# Design review: a minibinder against a Bet v I/Major latex protein domain

## The starting design

The target was a Bet v I/Major latex protein domain-containing protein from Brassicaceae, and the binder was a 76-residue minibinder. Every structure here was predicted and every binding outcome inferred from those predictions, with nothing measured.

Target sequence: MAEEASSLVGIIETTVEVKSTPEKLHDMLVGKKHHIPSASPSLVHGYGEARVMKERIESIDPENNRATYRVLEGDLMNEYKSFVVTFQVTPKEGEPGSVLHWHFEYEKINEQVAHPETLLQFAVEVSKEIDAHLMSEE

Starting binder: MEESVFVLSPETQKKMDKQLEEMMKESKISKEEKEQFRREFVRAFFFFFGVDGSVSSEDAIPFLAKVLRKYFLKQQ

Here is the predicted structure of the unmutated complex.
């Protein structure tokens, strides 16, 4: 018996230095992911069908400003057997601001699938935009 | 465990496709690279849609297009 899936499992992660507090960033990231931005079940006519993504909340830990989500359905599942996202925000030591950590853990369907580096970079840029927004409201 | 469902309407898809086409006309990339970038755009939209004080659901498309252009299509 051989277990060959270990070469398909990956973890990539990064950090983003930000100015907002851990609580504000965590609240924004958690709160917005529960929102259904639009629903259009009758839009098959004309252009195409609505696309969906489904995820399960694995944990929300506000005491540690951390949350973990598992993708269950959507475009990512065409290339990944599993895709789990964790983010956590911690304060910077000895100075104002925070560090936002992004962690992707996944299993690719095959060796031809790229590691999700593009999506991780999008997470970095979105984090910076969220931080800039929160700072403008203070 | 709680589950969340995100929906990308045909109207929003049309706006996204228009932005992608405009962006791709400005770049020297292969047909295969254009399709890859379209997939990445959709994934980023779903992943980050609604996570926003600065990027609303309607404004997410221009923002994500800007990120894609900056980091993946290499403007002159």
């Amino acid at each position: 018996m051989a277990e060959e899936a270990s070469s398909l499992v990956g973890i990539i992660e990064t950090t983003v230095e930000v100015k907002s507090t851990p609580e504000k960033l965590h609240d924004m990231l958690v709160g917005k992911k529960h929102h259904i931005p639009s629903a259009s079940p009758s839009l098959v006519h004309g252009y195409g069908e609505a696309r969906v993504m489904k995820e399960r909340i694995e944990s929300i830990d506000p005491e540690n400003n951390r949350a973990t989500y598992r993708v269950l359905e959507g475009d990512l599942m065409n290339e990944y057997k599993s895709f789990v996202v964790t983010f956590q925000v911690t304060p910077k030591e000895g100075e104002p601001g925070s560090v936002l950590h992004w962690h992707f853990e996944y299993e690719k369907i095959n060796e031809q699938v790229a590691h999700p580096e593009t999506l991780l970079q999008f997470a970095v840029e979105v984090s910076k935009e969220i931080d800039a927004h929160l700072m403008s409201e203070e | 465990m709680e589950e969340s469902v995100f929906v990308l309407s045909p109207e929003t898809q049309k706006k996204m496709d228009k932005q992608l086409e405009e962006m791709m006309k400005e770049s020297k990339i292969s047909k295969e690279e254009k399709e890859q970038f379209r997939r990445e755009f959709v994934r980023a939209f779903f992943f980050f849609f609604g996570v926003d004080g600065s990027v609303s659901s309607e404004d997410a498309i221009p923002f994500l297009a800007k990120v894609l252009r900056k980091y993946f299509l290499k403007q002159q």

The binder's N-terminal strand paired with the target strand running from Arg51 to Ile57. From binder helix 2, Phe47 and Phe48 entered a hydrophobic pocket lined by target Val85, Trp102 and Phe104, while Arg43 formed salt bridges with target Asp75 and Glu79. Binder helix 3 lay along the target helix carrying Phe122 and Glu129. Each candidate was made from the best design so far, called the working design, and compared with it.

## The binder's helices and strand

The first candidate combined S9Y, P10Y and E40K, and was predicted to bind far less tightly than the starting design. Binder Ser9 had lacked a steady contact, Pro10 had rested against target Ala50, and Glu40 against target Thr118. The new complex could not be modelled with confidence, so no contact explained the loss.

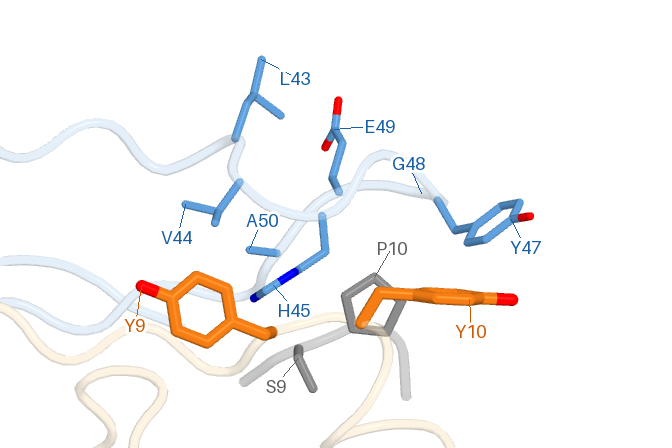
S9Y and P10Y near target Tyr47, Glu49 and Ala50, with old side chains gray, new ones orange and target residues blue. Dashes in these pictures mark polar contacts in a single prediction; a bond that most other predictions lack is treated as absent in the text.

With E40V alone, predicted affinity rose. The valine kept the contact with target Thr118 and added target Phe122. A small nonpolar side chain probably suited that aromatic neighbor better than a carboxylate had. Binder Val42 also gained contact with target Arg51. This candidate became the working design.

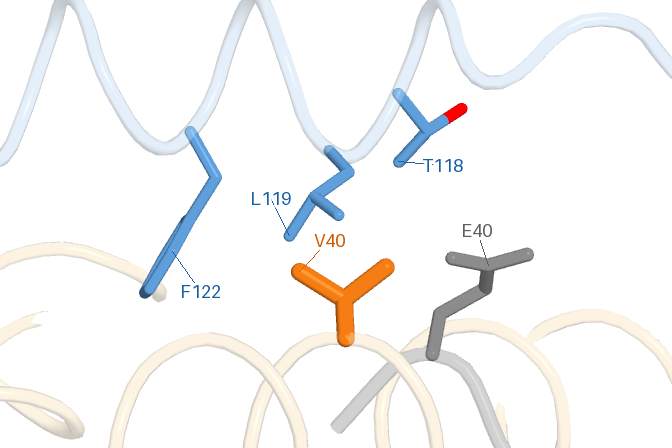
E40V beside target Thr118, Leu119 and Phe122.

The candidate carrying F6L, P10A and R39K was modelled as a stronger binder still. Binder Lys39 formed a salt bridge with target Glu79, which the arginine had only grazed. Leu6 touched less of the target than the phenylalanine but kept its backbone hydrogen bond to target Met53, and Ala10 drew away from the target's Gly48–Ala50 loop. The salt bridge may have helped, though no replacement was isolated. All three were carried forward.

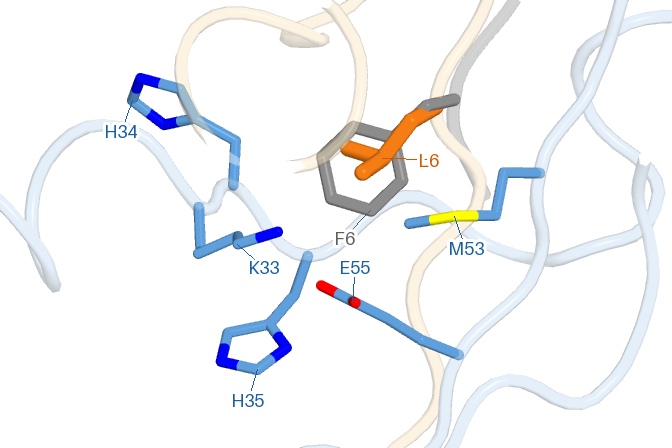
F6L among target Lys33, His34, Met53 and Glu55.

## The pocket and its surroundings

V40Y, F47Y and Y71T together were expected to weaken binding greatly. Binder Tyr40 lost the valine's contact with target Phe122, Tyr47 lost target Phe83 and Phe104, and Thr71 gave up a hydrogen bond to target Glu129. A hydroxyl is costly to bury among hydrocarbons, so Tyr47 may have fitted poorly, but any of the three could have contributed.

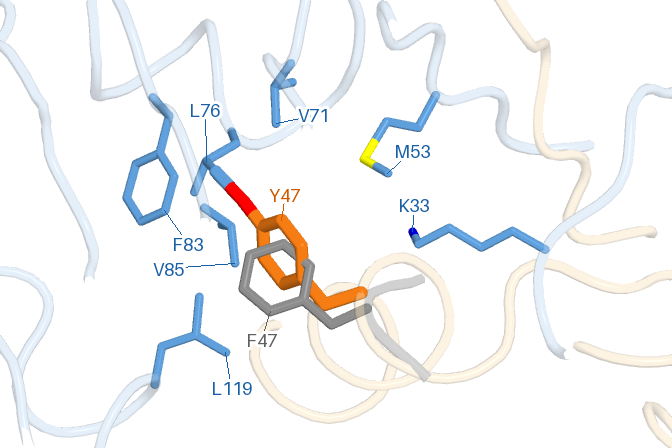
F47Y with target Leu76, Phe83, Val85 and Leu119.

For E3Q, F49E and K66E, computed affinity was lower than the working design's. Binder Gln3 lost the salt bridges to target Lys54 and Arg56, and Glu66 lost the one to target Glu129. Position 49 remained marginal to the interface. Removing complementary charges at two separate sites was a plausible cause.

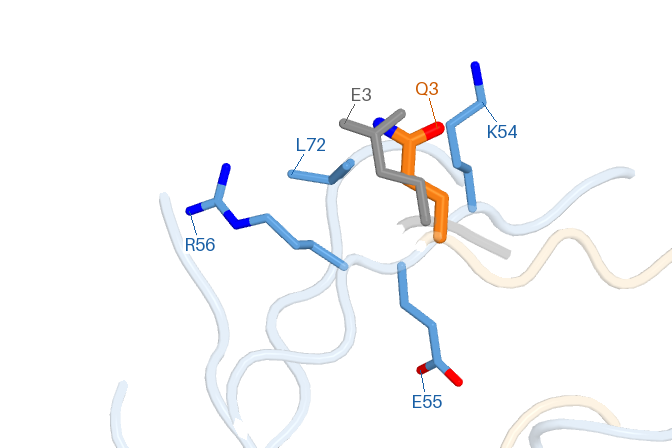
E3Q near target Lys54, Arg56 and Leu72.

The variant with R43K, D52F and Y71H was a much weaker binder in the prediction. Binder Lys43 kept the salt bridge to target Glu79 but lost Asp75, Leu76 and Leu119, and His71 lost the hydrogen bond to target Glu129. Phe52 reached target Leu29, Trp102, Val126 and Ile130, where the aspartate had made no steady contact. The binder shifted, and the added hydrophobic contact evidently did not offset the losses.

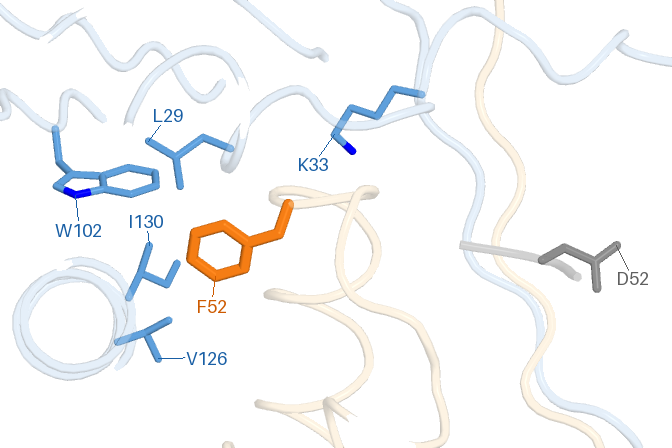
D52F near target Leu29, Trp102, Val126 and Ile130, with the old binder laid onto the new pose.

A candidate with F41Y, F48L and L68I was predicted to hold the target far less tightly. Binder Leu48 retained target Trp102, Ala123 and Val126 but no longer reached Leu29 or Ile130. Positions 41 and 68 met target Phe122 much as before. An underfilled pocket was a reasonable inference, although the other replacements might have disturbed the binder's own packing.

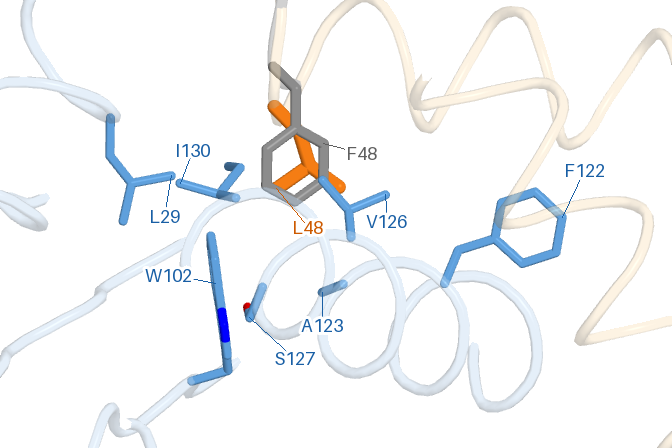
F48L among target Leu29, Trp102, Val126 and Ile130.

## Around target Arg51 and the paired strand

Q13V by itself lowered the modelled affinity. Binder Gln13 had hydrogen-bonded to target Arg51 and to the backbone of target Glu49. Valine still touched Arg51, but its side chain could make neither bond, which probably mattered in this working design.

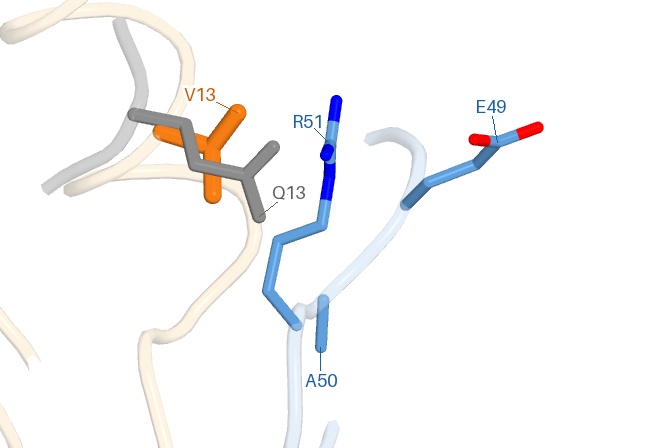
Q13V beside target Glu49, Ala50 and Arg51.

Combining F46A, L64I and V67I gave a far weaker predicted binder. Binder Phe46 had covered target Arg51, Val52 and Met53, whereas alanine reached only Met53. Ile64 kept target Phe122, but Ile67 lost target Val126 and Glu129. The strand pairing also shifted, with binder Leu8 losing its backbone bond to Arg51. The phenyl ring may have been bracing that pairing.

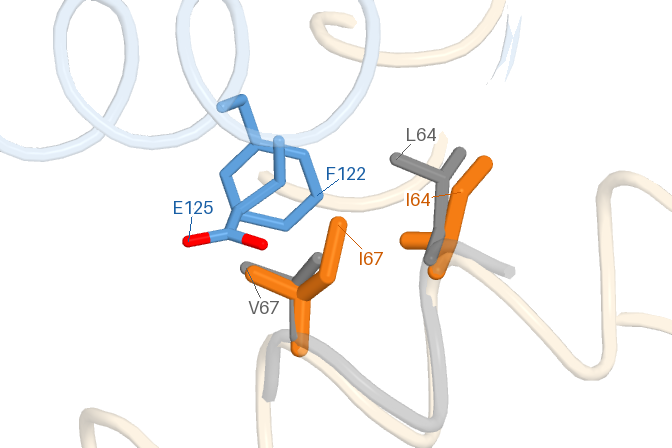
L64I and V67I near target Phe122 and Glu125, with the old binder laid onto the new pose.

The A10Q, K39N and F46D candidate was expected to bind much less tightly, and its placement on the target was too uncertain to interpret. Chemically, binder Asn39 lacked the charge that had paired with target Glu79, and Asp46 put a carboxylate where a ring had covered target Val52 and Met53. Either could have hurt, while position 10 had been only lightly engaged.

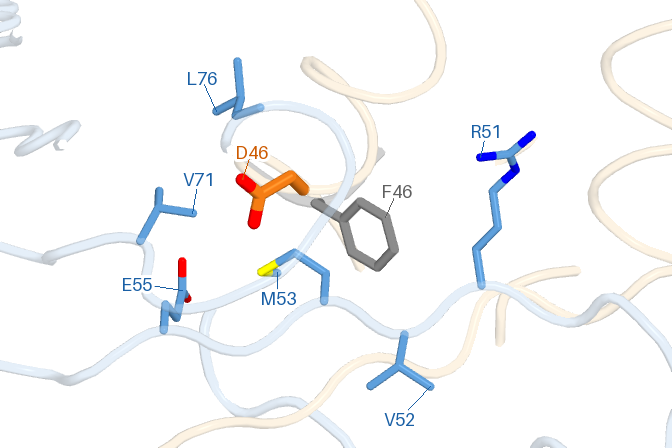
F46D near target Arg51, Val52 and Met53.

With S4R, L8M and E35A, the computed affinity was higher. Binder Arg4 kept the serine's backbone bond to target Glu55, added a salt bridge to it, and lay against target Ile57. Met8 preserved the leucine's contacts with target Arg51, and position 35 had no steady contact in either form. Arg4 offered the most visible explanation, though it was not tested alone. This became the working design.

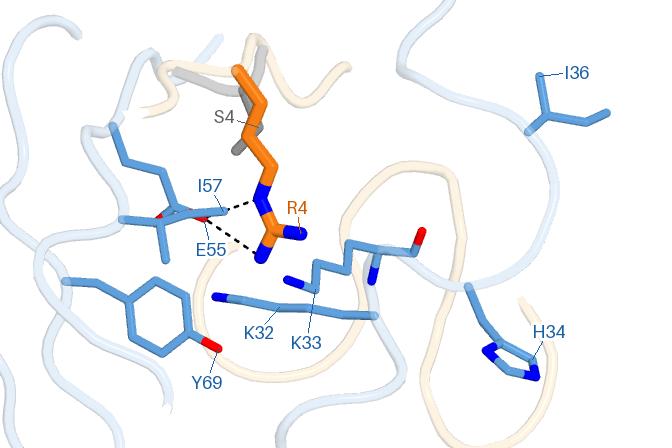
S4R beside target Glu55 and Ile57.

Q13V, tried again on this new background, was predicted to bind about as well as the working design. The hydrogen bonds to target Glu49 and Arg51 disappeared again, and the valine made only faint contact. Their value apparently depended on the rest of the binder, for reasons the contacts did not settle. Binder Gln13 stayed.

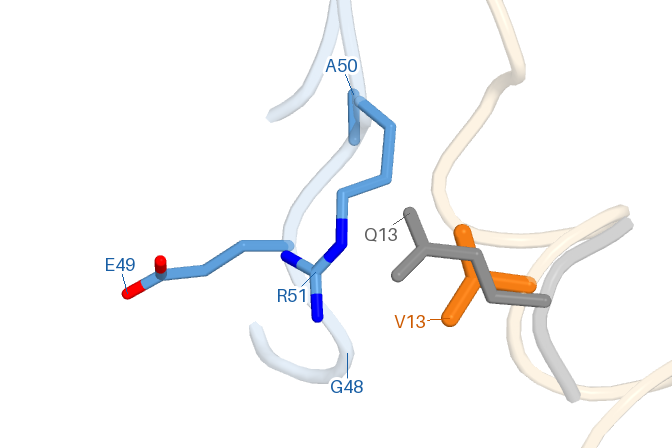
Q13V near target Gly48, Glu49, Ala50 and Arg51.

The F46Q, F63M and K70R candidate was expected to bind far less tightly. Binder Gln46 hydrogen-bonded to the backbone of target Arg51 but lost the ring's packing against Arg51 and Val52. Met63 lost target Ile130, while Arg70 kept the salt bridge to target Glu129. Binder Glu3 also lost its salt bridges, again suggesting that position 46 supported the strand.

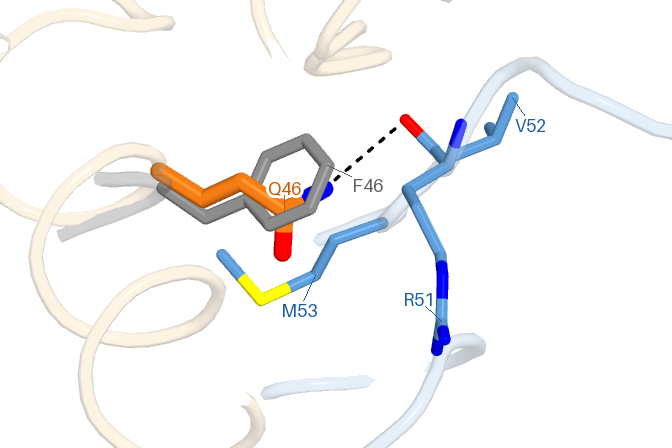
F46Q beside target Arg51, Val52 and Met53.

## Helix 3, the pocket and the strand edge

For F47G, V67A and K70R, modelled affinity fell. Binder Gly47 abandoned the ring's contacts with target Met53, Leu76, Phe83, Val85, Phe104 and Leu119. Ala67 lost target Glu129, while Arg70 bridged both Glu125 and Glu129 of the target. The vacated pocket probably outweighed that gain, though the contacts did not explain why this decline was milder than that of the F47Y candidate.

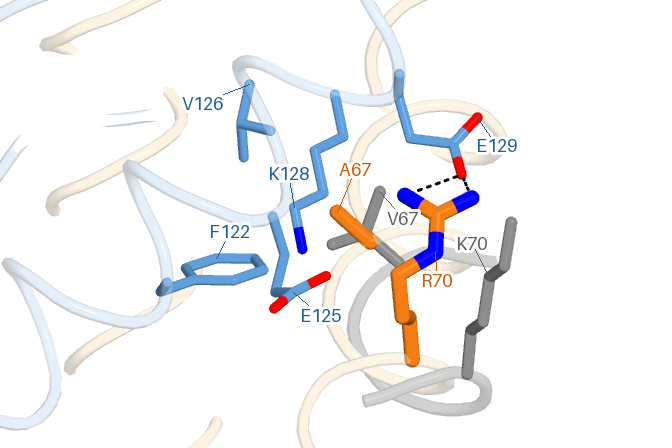
V67A and K70R along target Phe122, Glu125, Val126 and Glu129.

The variant with R4E, D52E and L68G was a weaker predicted binder. Binder Glu4 kept the backbone bond to target Glu55 but turned the salt bridge into a meeting of like charges. Gly68 nearly lost contact with target Phe122, and Glu52, like the aspartate, found no steady partner. Repulsion, lost packing and glycine's tendency to loosen helices could each have contributed.

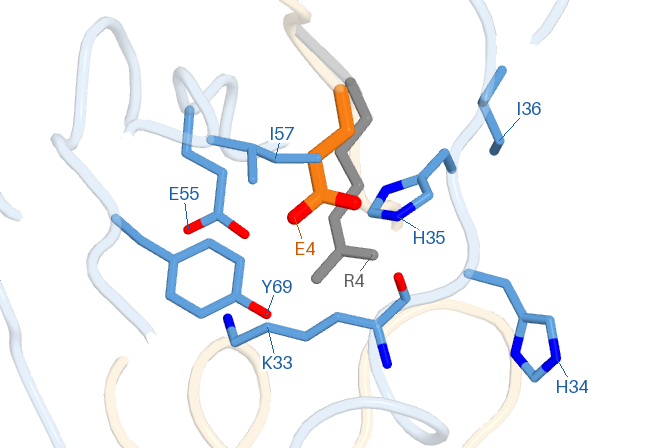
R4E near target His35, Glu55 and Ile57.

K70R alone was expected to bind about as tightly as the working design, and was not adopted. Lysine and arginine both bridged to target Glu129, so either positive side chain seemed adequate. The losses in the two earlier candidates containing K70R therefore probably came from their other replacements.

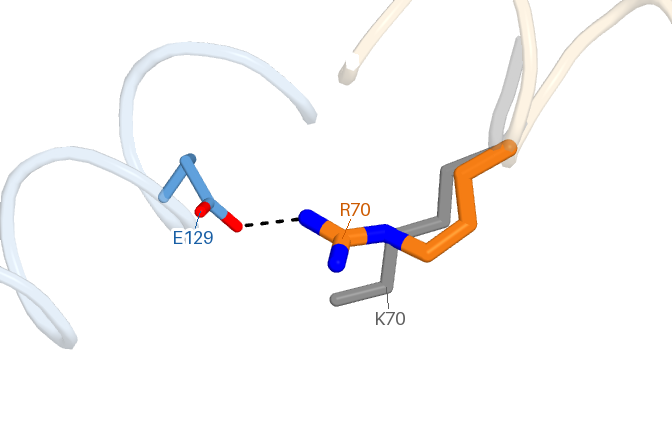
K70R beside target Glu129.

## The final complex

The best design overall carried S4R, F6L, L8M, P10A, E35A, R39K and E40V. It was predicted to bind far more tightly than the starting design, with a confidently modelled interface.

Final binder: MEERVLVMSAETQKKMDKQLEEMMKESKISKEEKAQFRKVFVRAFFFFFGVDGSVSSEDAIPFLAKVLRKYFLKQQ

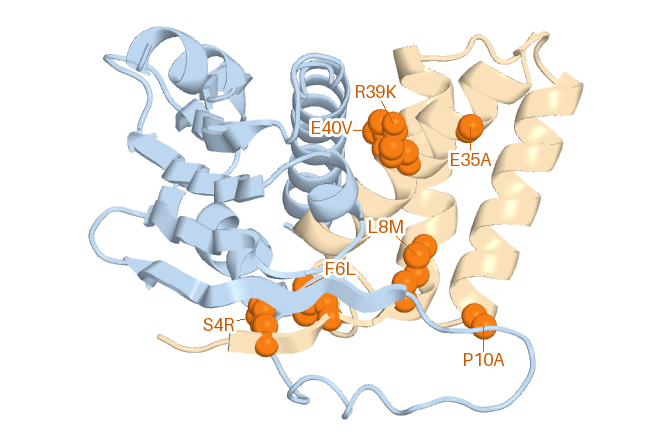
The whole final complex, with the target pale blue, the binder pale orange and side chains that differ from the start as orange spheres.

## What this target wants

The predictions favored a binder strand paired with target Arg51–Ile57, with an acid at binder position 3 facing target Lys54 and Arg56, and arginine at position 4 facing target Glu55. Binder Gln13 was worth keeping, although it mattered in only one of two backgrounds.

They also favored phenylalanine at binder positions 46, 47 and 48, the first covering the target strand and the others filling the pocket. Every candidate that altered one was predicted to bind more weakly, though each carried other replacements too. Around this core, the models preferred binder Lys39 and Arg43 at the acidic target patch of Asp75 and Glu79, and positive side chains at binder positions 66 and 70 near target Glu129. Target Phe122 suited nonpolar neighbors such as binder Val67, Leu68 and especially Val40, the only improvement traced to a single replacement.

The predictions argued against shrinking the three phenylalanines or making them polar, putting a large or charged side chain at binder position 40, and placing acids opposite target Glu55 or Glu129.